The target is a DUF1805 domain-containing protein from an unclassified Sporosarcina, with the sequence: MIDLKAIDIEGHIFFSALFELPKTTLIYVGNNKGYIMCSTLDIGQLNEKLEDSNVIAGIAVEVKTVDQLLEASLEAITYEAEELGIKKGMIGREALLKMV

The starting binder is a nanobody, numbered sequentially along its chain rather than by an antibody scheme: EVQLVESGGGLVQAGGSLRLSCAASGFTVSTYRMTWYRQAPGKEREWVAAISRSGSTNYADSVKGRFTISRDNSKNTVYLQMNSLKPEDTAVYYCNVKFRLSLFDYESYWGQGTQVTVSS

The site combines two kinds of target surface. One is largely nonpolar and runs over V55, A57, I59, A76, I77 and T78. The other surrounds the ring of Y79 with the acidic D52, E80, E82 and E83. All structures and effects on binding described here are computed, not measured.

The binder meets the nonpolar surface with L103 and F104 of its CDR3 loop, while K98, R100 and Y106 of the same loop rest against target Y79. Salt bridges join binder R33 (CDR1) to target E83, binder R53 (CDR2) to target D52, and binder R100 to target E80. Each round alters the binder and is compared with the reference, the best design so far.

Round 1 makes the changes R53E, F104D and Y106E, which, per the model, probably impair recognition of the target. No reliable pose emerges, so the explanation rests on what is removed: the bridge from R53 to target D52, the fit of F104 on the nonpolar surface, and the contact of Y106 with target Y79. Each gives way to a carboxylate, a plausible mismatch for a site that is already acidic.

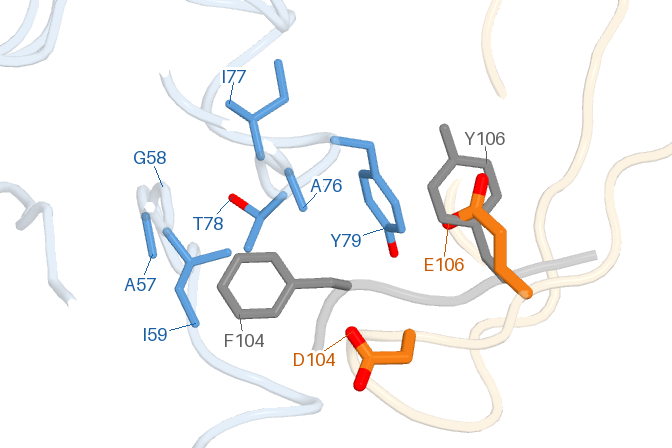
F104D and Y106E are laid onto the earlier pose near target I59, I77 and Y79, with old side chains gray, new ones orange and target residues blue. In every panel, a dashed line is a polar contact in that particular model; the discussion ignores those that don't recur across predictions.

In round 2, the R33N, A50Y, F104E variant of the binder is predicted to lose affinity. Its position on the target is uncertain. Asparagine cannot form the salt bridge of R33, tyrosine adds bulk where A50 of CDR2 only grazes target E83, and position 104 again offers a charge to a surface that would poorly replace the water around it.

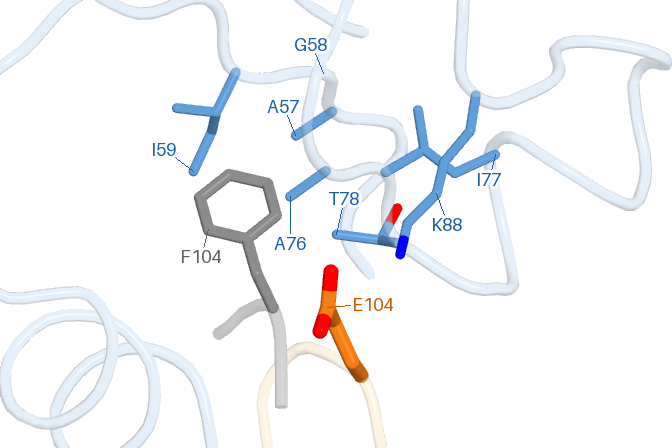
F104E is shown with target A57, I59, A76 and I77.

In round 3, the S52D, S102H, Y106W variant is predicted to bind the target far better. Where Y106 lay against target Y79, W106 spreads over I77, T78, Y79 and E82 and hydrogen-bonds to the I77 backbone. This suits an indole, which pairs a broad face with an NH donor. H102 reaches target N47, where serine made no lasting contact, while the binder's new D52 in CDR2 stays unengaged.

Nearby, binder K98 gains a salt bridge to target E82, R100 gains one to target D52, and L103 picks up target L50. The loop seems better seated as a whole, although no single change can be credited. All three are carried forward in the new reference.

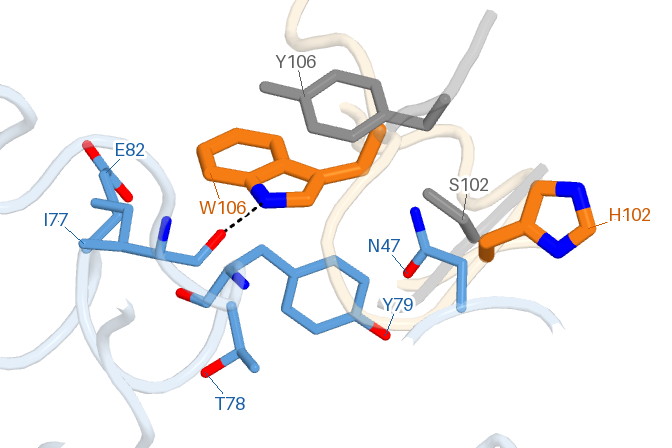
Y106W and S102H are shown with target N47, I77, T78, Y79 and E82.

Round 4 introduces H102G, D105N and W106Y, and per the model they probably impair recognition severely. The model cannot place this variant with confidence. Glycine removes the side chain that lay on target N47, and tyrosine gives up the indole that bonded to target I77. D105 only brushed N47, so the contacts say little about its part.

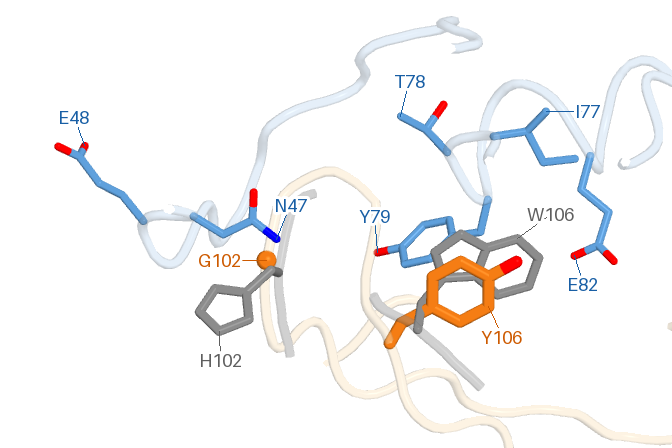
W106Y and H102G are shown with target N47, I77, Y79 and E82.

The R33I, R100F variant of round 5 is expected to lose much of its affinity. It has no dependable pose. The arginines each rested on target Y79 while pairing with acids, R33 with E83 and R100 with D52 and E80. Nonpolar replacements might preserve some packing, but they cannot answer those charges.

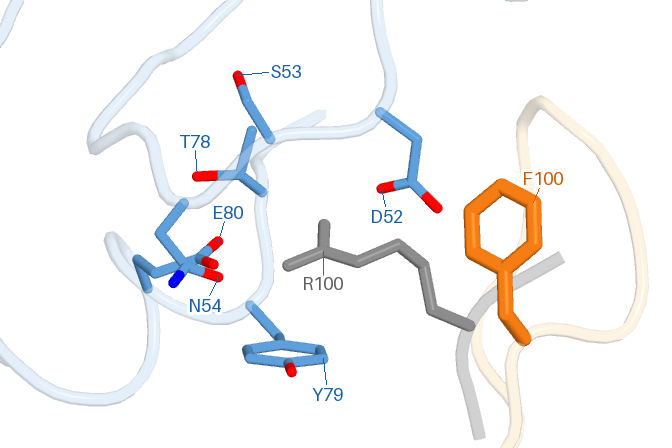
R100F is laid onto the earlier pose near target D52, Y79 and E80.

The K98R, R100H variant of round 6 is predicted to bind far worse, and no clear binding geometry results. Histidine is short and mostly neutral, an unlikely substitute for an arginine spanning target D52 and E80. Arginine at 98 keeps the charge, but its wider tip may fit differently between target E82 and E83.

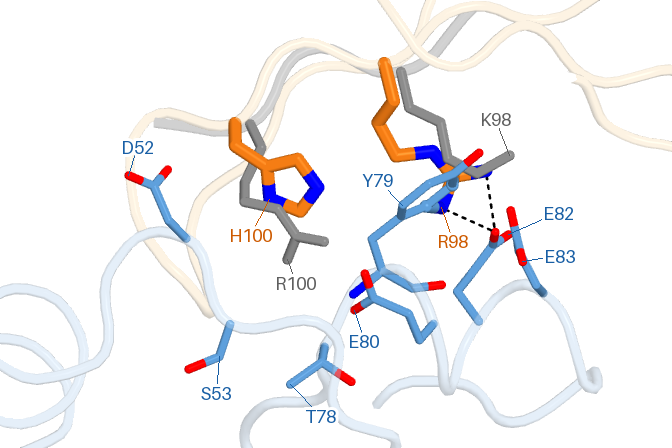
R100H and K98R are shown with target D52, Y79, E80, E82 and E83.

Round 7 combines K98L, H102N and L103V, which the model suggests weaken recognition greatly. The complex is too uncertain to show new contacts. Leucine cannot keep the salt bridges of K98, and the smaller residues at 102 and 103 may cover less of target N47, L50 and V55.

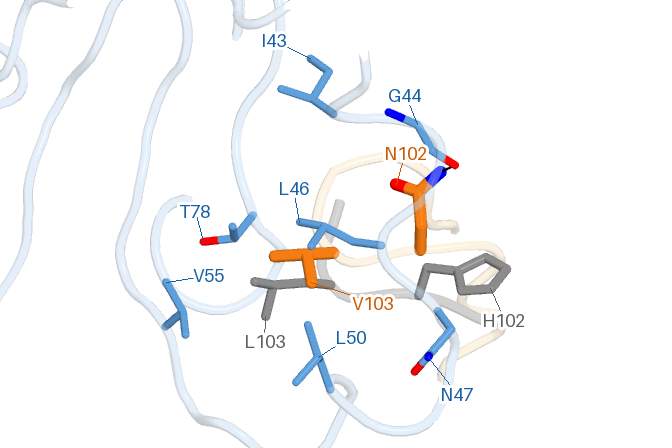
L103V and H102N are shown with target N47, L50 and V55.

In round 8, the L101Y, L103I variant is predicted to gain affinity. I103 touches the same target residues as leucine did, L50, V55 and T78, and position 101 has no persistent contact before or after. The neighbouring F104 shifts its packing from target N47 to the nonpolar L46. A subtle reshaping of the loop is possible, but the contacts do not settle the cause. Both changes join the reference.

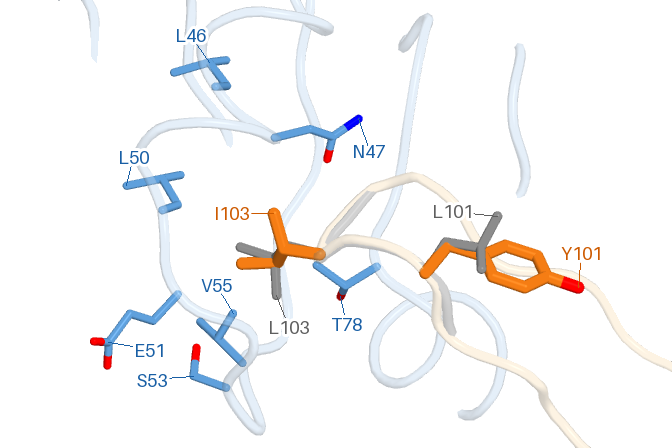
L103I and L101Y are shown with target L46, L50, V55 and T78.

Round 9 tests R33K, R100P and D105G, a variant expected to bind far worse. No convincing pose is found. Lysine keeps the charge at 33, but proline forfeits the salt bridges of R100 and its hydrogen bond to the backbone of target S53. Proline and glycine also alter backbone preferences and may distort CDR3.

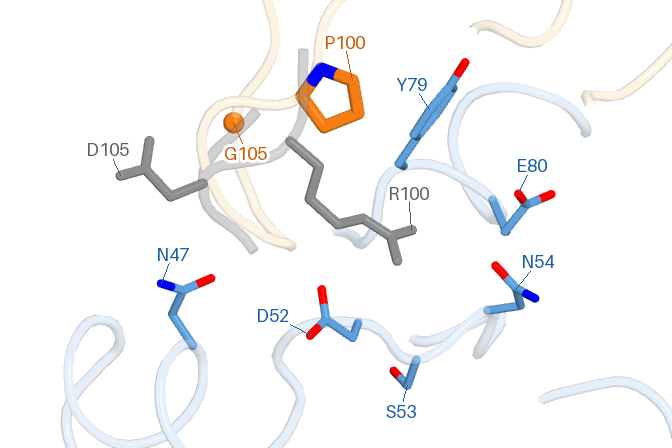
R100P and D105G are shown with target N47, D52, S53 and E80.

Round 10 pairs R33F with R100H, and per the model recognition probably suffers heavily. The binder's placement is again unresolved. Rings could in principle stack on target Y79, but neither supplies the long, charged arm that reached target E83, or D52 and E80.

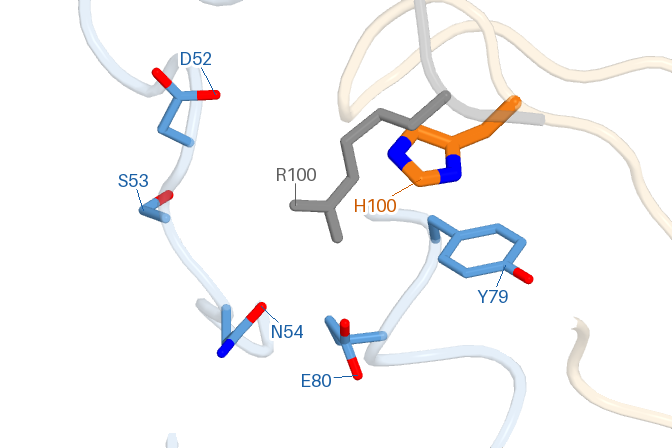
R100H is shown with target D52, S53, Y79 and E80.

The R100K, D105I variant of round 11 is predicted to lose a great deal of affinity. K100 keeps the contacts with target S53, Y79 and E80 but lets go of D52. I105 packs against target N47, which aspartate hardly reached, while binder K98 loses its bridge to E83 and framework Y37 its packing on E82. Arginine's broad guanidinium may span separated acids better than lysine's compact tip, although D105I could equally be responsible.

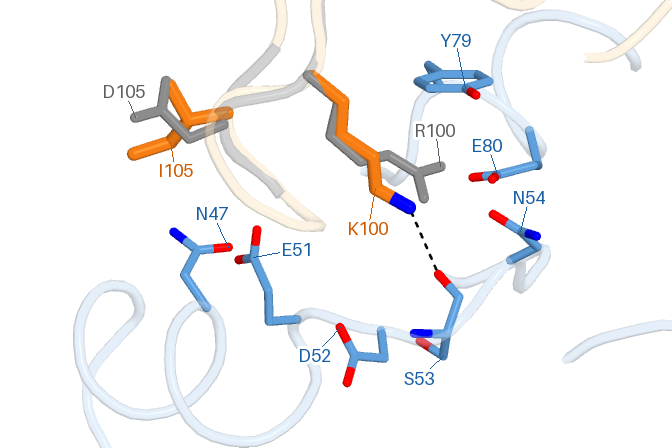
R100K and D105I are shown with target N47, D52, S53, Y79 and E80.

The I103M, F104M variant of round 12 is computed to bind far worse. Both methionines stay on the nonpolar surface, but M103 misses target L50, and M104 loses target L46 and the hydrogen bond from its own backbone to N47. Binder R100 also moves its packing from target D52 to S53. Hydrophobicity alone seems insufficient, and flexible chains may fill this surface less well than a branch and a ring.

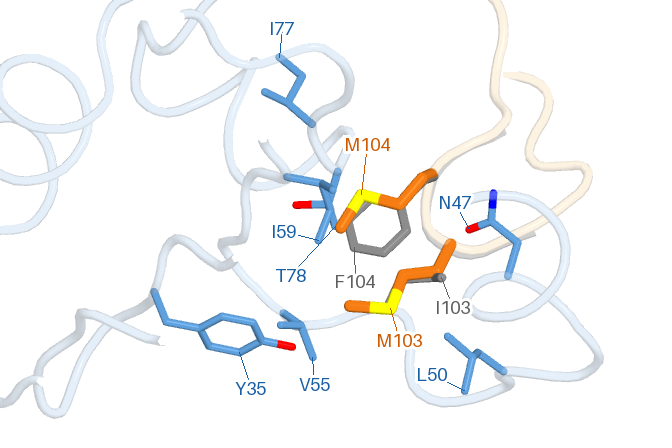
F104M and I103M are shown with target N47, L50, V55, I59 and I77.

Round 13 brings K98N and I103F, which, per the model, probably impair recognition sharply. Without a trustworthy pose, two explanations remain open. Asparagine cannot form salt bridges with target E82 and E83, and phenylalanine may crowd the space between target L50, V55 and T78.

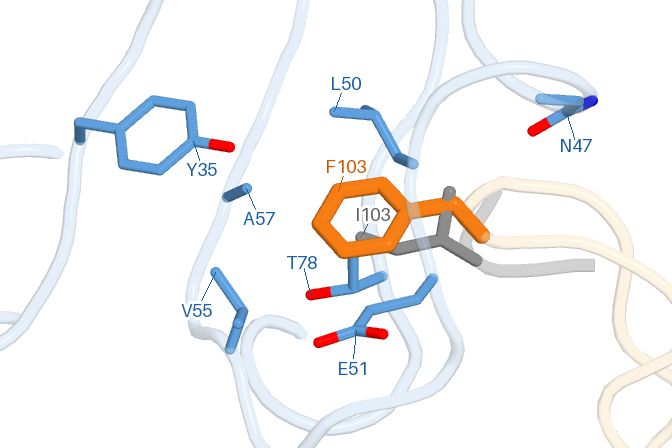
I103F is shown with target L50, V55 and T78.

In round 14, the T57I, K98R, I103L variant is predicted to lose considerable affinity. R98 retains target Y79 and the bridge to E83, but not the bridge to E82. L103 exchanges target L50 for N47, F104 loses target L46, and binder position 57 in CDR2 remains out of steady contact. Even conservative changes appear to disturb the fit, though their effects cannot be separated.

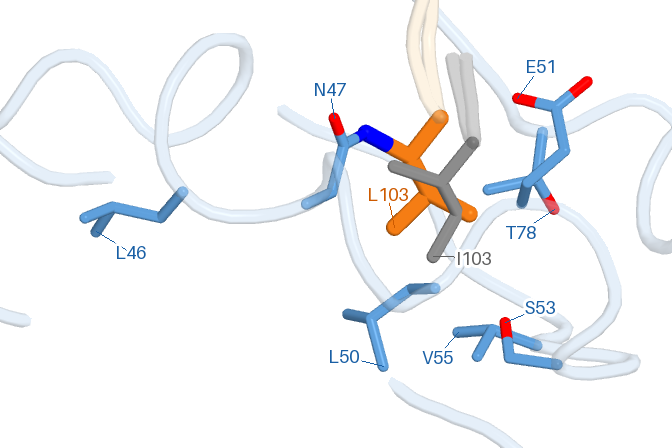
I103L is shown with target L46, N47, L50, V55 and T78.

In round 15, the H102N, F104Y, W106Y variant is expected to bind much more weakly. The model offers no firm arrangement. Tyrosine at 104 would bring a hydroxyl toward the nonpolar surface around target I59 and I77. The other changes remove the histidine on target N47 and the indole along I77 to E82.

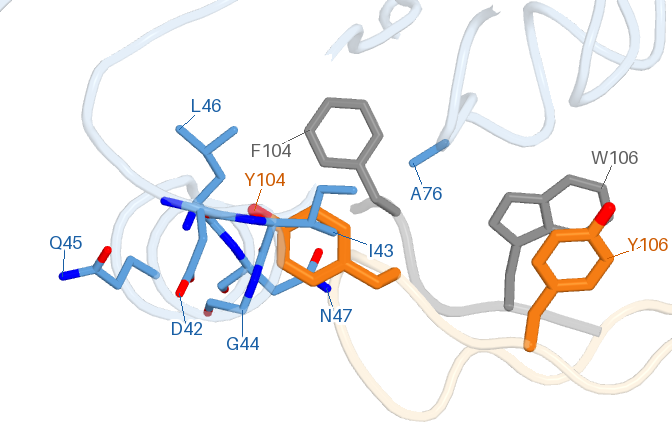
F104Y and W106Y are laid onto the earlier pose near target I43, L46, N47 and A76.

Round 16 makes I103V and F104L, and per the model these probably impair recognition severely. V103 leaves target V55 and gains N47 and E51, with its backbone hydrogen-bonding to E51 and Y79. L104 gains target I43 but gives up A57 and A76. Elsewhere, binder K98 loses target E83 and Y37 its packing on E82. The smaller side chains seem to let the loop slide, finding new contacts at the expense of established ones.

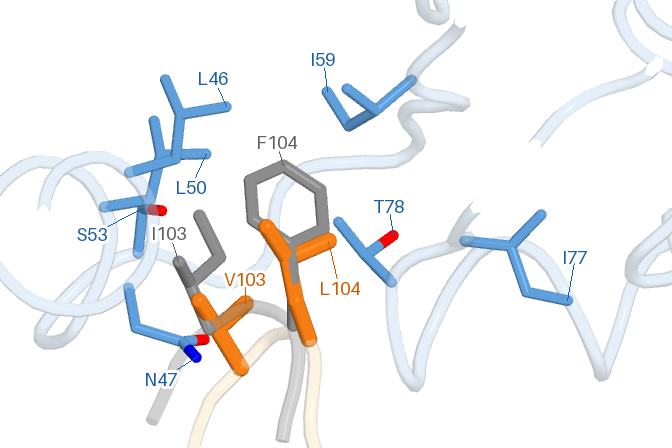
F104L and I103V are shown with target L46, N47, L50, I59 and I77.

The R33I, R100Y variant of round 17 is predicted to lose affinity. I33 still packs on target Y79 and E83 and adds a backbone hydrogen bond to Y79, while Y100 rests on Y79 and hydrogen-bonds to target E51. Framework W47 shifts from target E83 toward E82, L84 and G85. These neutral contacts apparently compensate only in part for the lost salt bridges of the arginines.

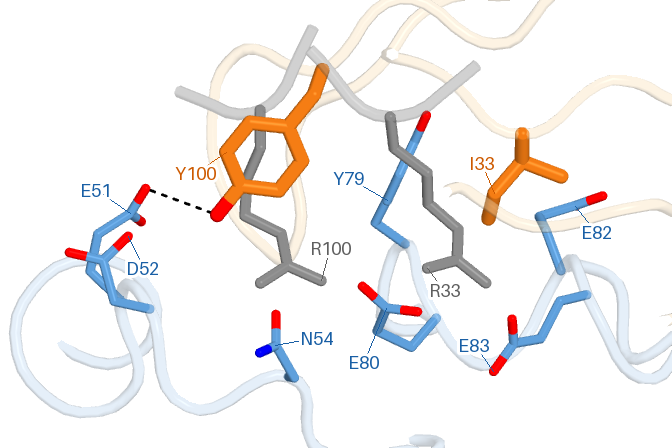
R100Y and R33I are shown with target E51, D52, Y79, E80 and E83.

The F99S, I103L, W106Y variant of round 18 is predicted to bind far worse, with no well-defined pose. F99 made no regular target contact, so any effect there would probably come through loop shape. The other changes restore starting residues, giving up the isoleucine on target L50, V55 and T78 and the indole bonded to I77.

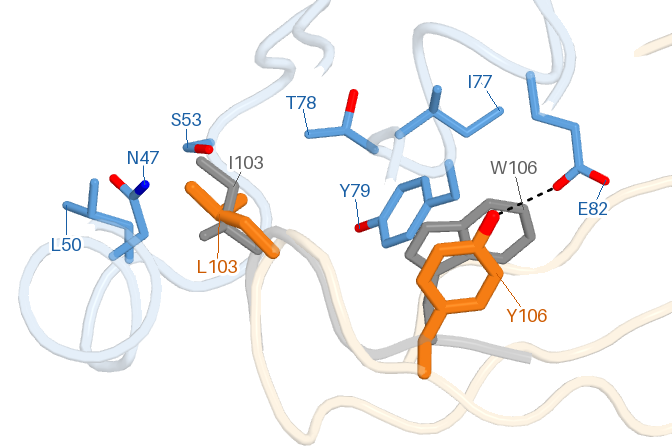
I103L and W106Y are shown with target L50, I77, T78, Y79 and E82.

Round 19 introduces K98W, I103Y and F104W, which the model suggests greatly impair recognition. No credible complex emerges. Tryptophan at 98 removes the charge facing target E82 and E83, and the larger rings at 103 and 104 may overfill the nonpolar surface.

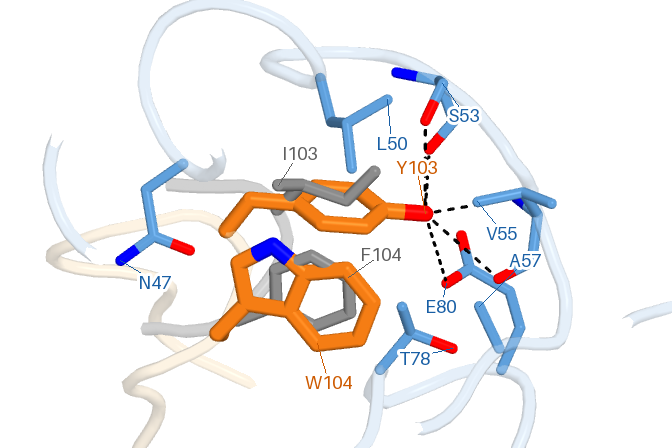
F104W and I103Y are shown with target L50, V55, A57 and T78.

The best design is the reference from round 8, carrying S52D, L101Y, S102H, L103I and Y106W. It has a confidently modelled interface and is predicted to bind far better than the start. Its sequence is: EVQLVESGGGLVQAGGSLRLSCAASGFTVSTYRMTWYRQAPGKEREWVAAIDRSGSTNYADSVKGRFTISRDNSKNTVYLQMNSLKPEDTAVYYCNVKFRYHIFDWESYWGQGTQVTVSS

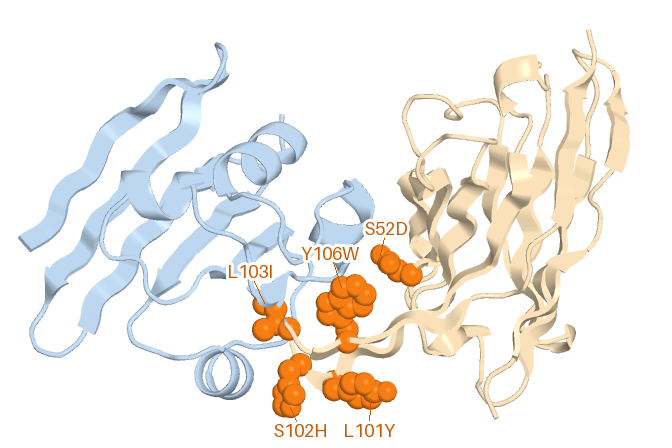
The final complex shows the target in pale blue, the binder in pale orange and the side chains that differ from the start as orange spheres.

For this target, the predictions favor a binder that sets positive charge around Y79 and closely fitted hydrophobic side chains beside it. Binder R33 pairs with target E83, K98 with E82 and E83, and R100 with D52 and E80. Isoleucine at 103 suits target L50, V55 and T78, and phenylalanine at 104 suits the surface of L46, A57, I59, A76 and I77. Tryptophan at 106 links the two regions and bonds to the I77 backbone, while H102 covers target N47. The framework supports the edge, with binder Y37 on target E82, W47 on E83, and E44 paired with K87.

The predictions argue against removing the basic side chains, or assuming that lysine and arginine are interchangeable. They also disfavor acidic or hydroxyl-bearing residues at 104, smaller, bulkier or more flexible ones at 103 and 104, and a return to tyrosine at 106. Because every round combines changes, these preferences are inferred from recurring patterns and are not isolated effects of single residues.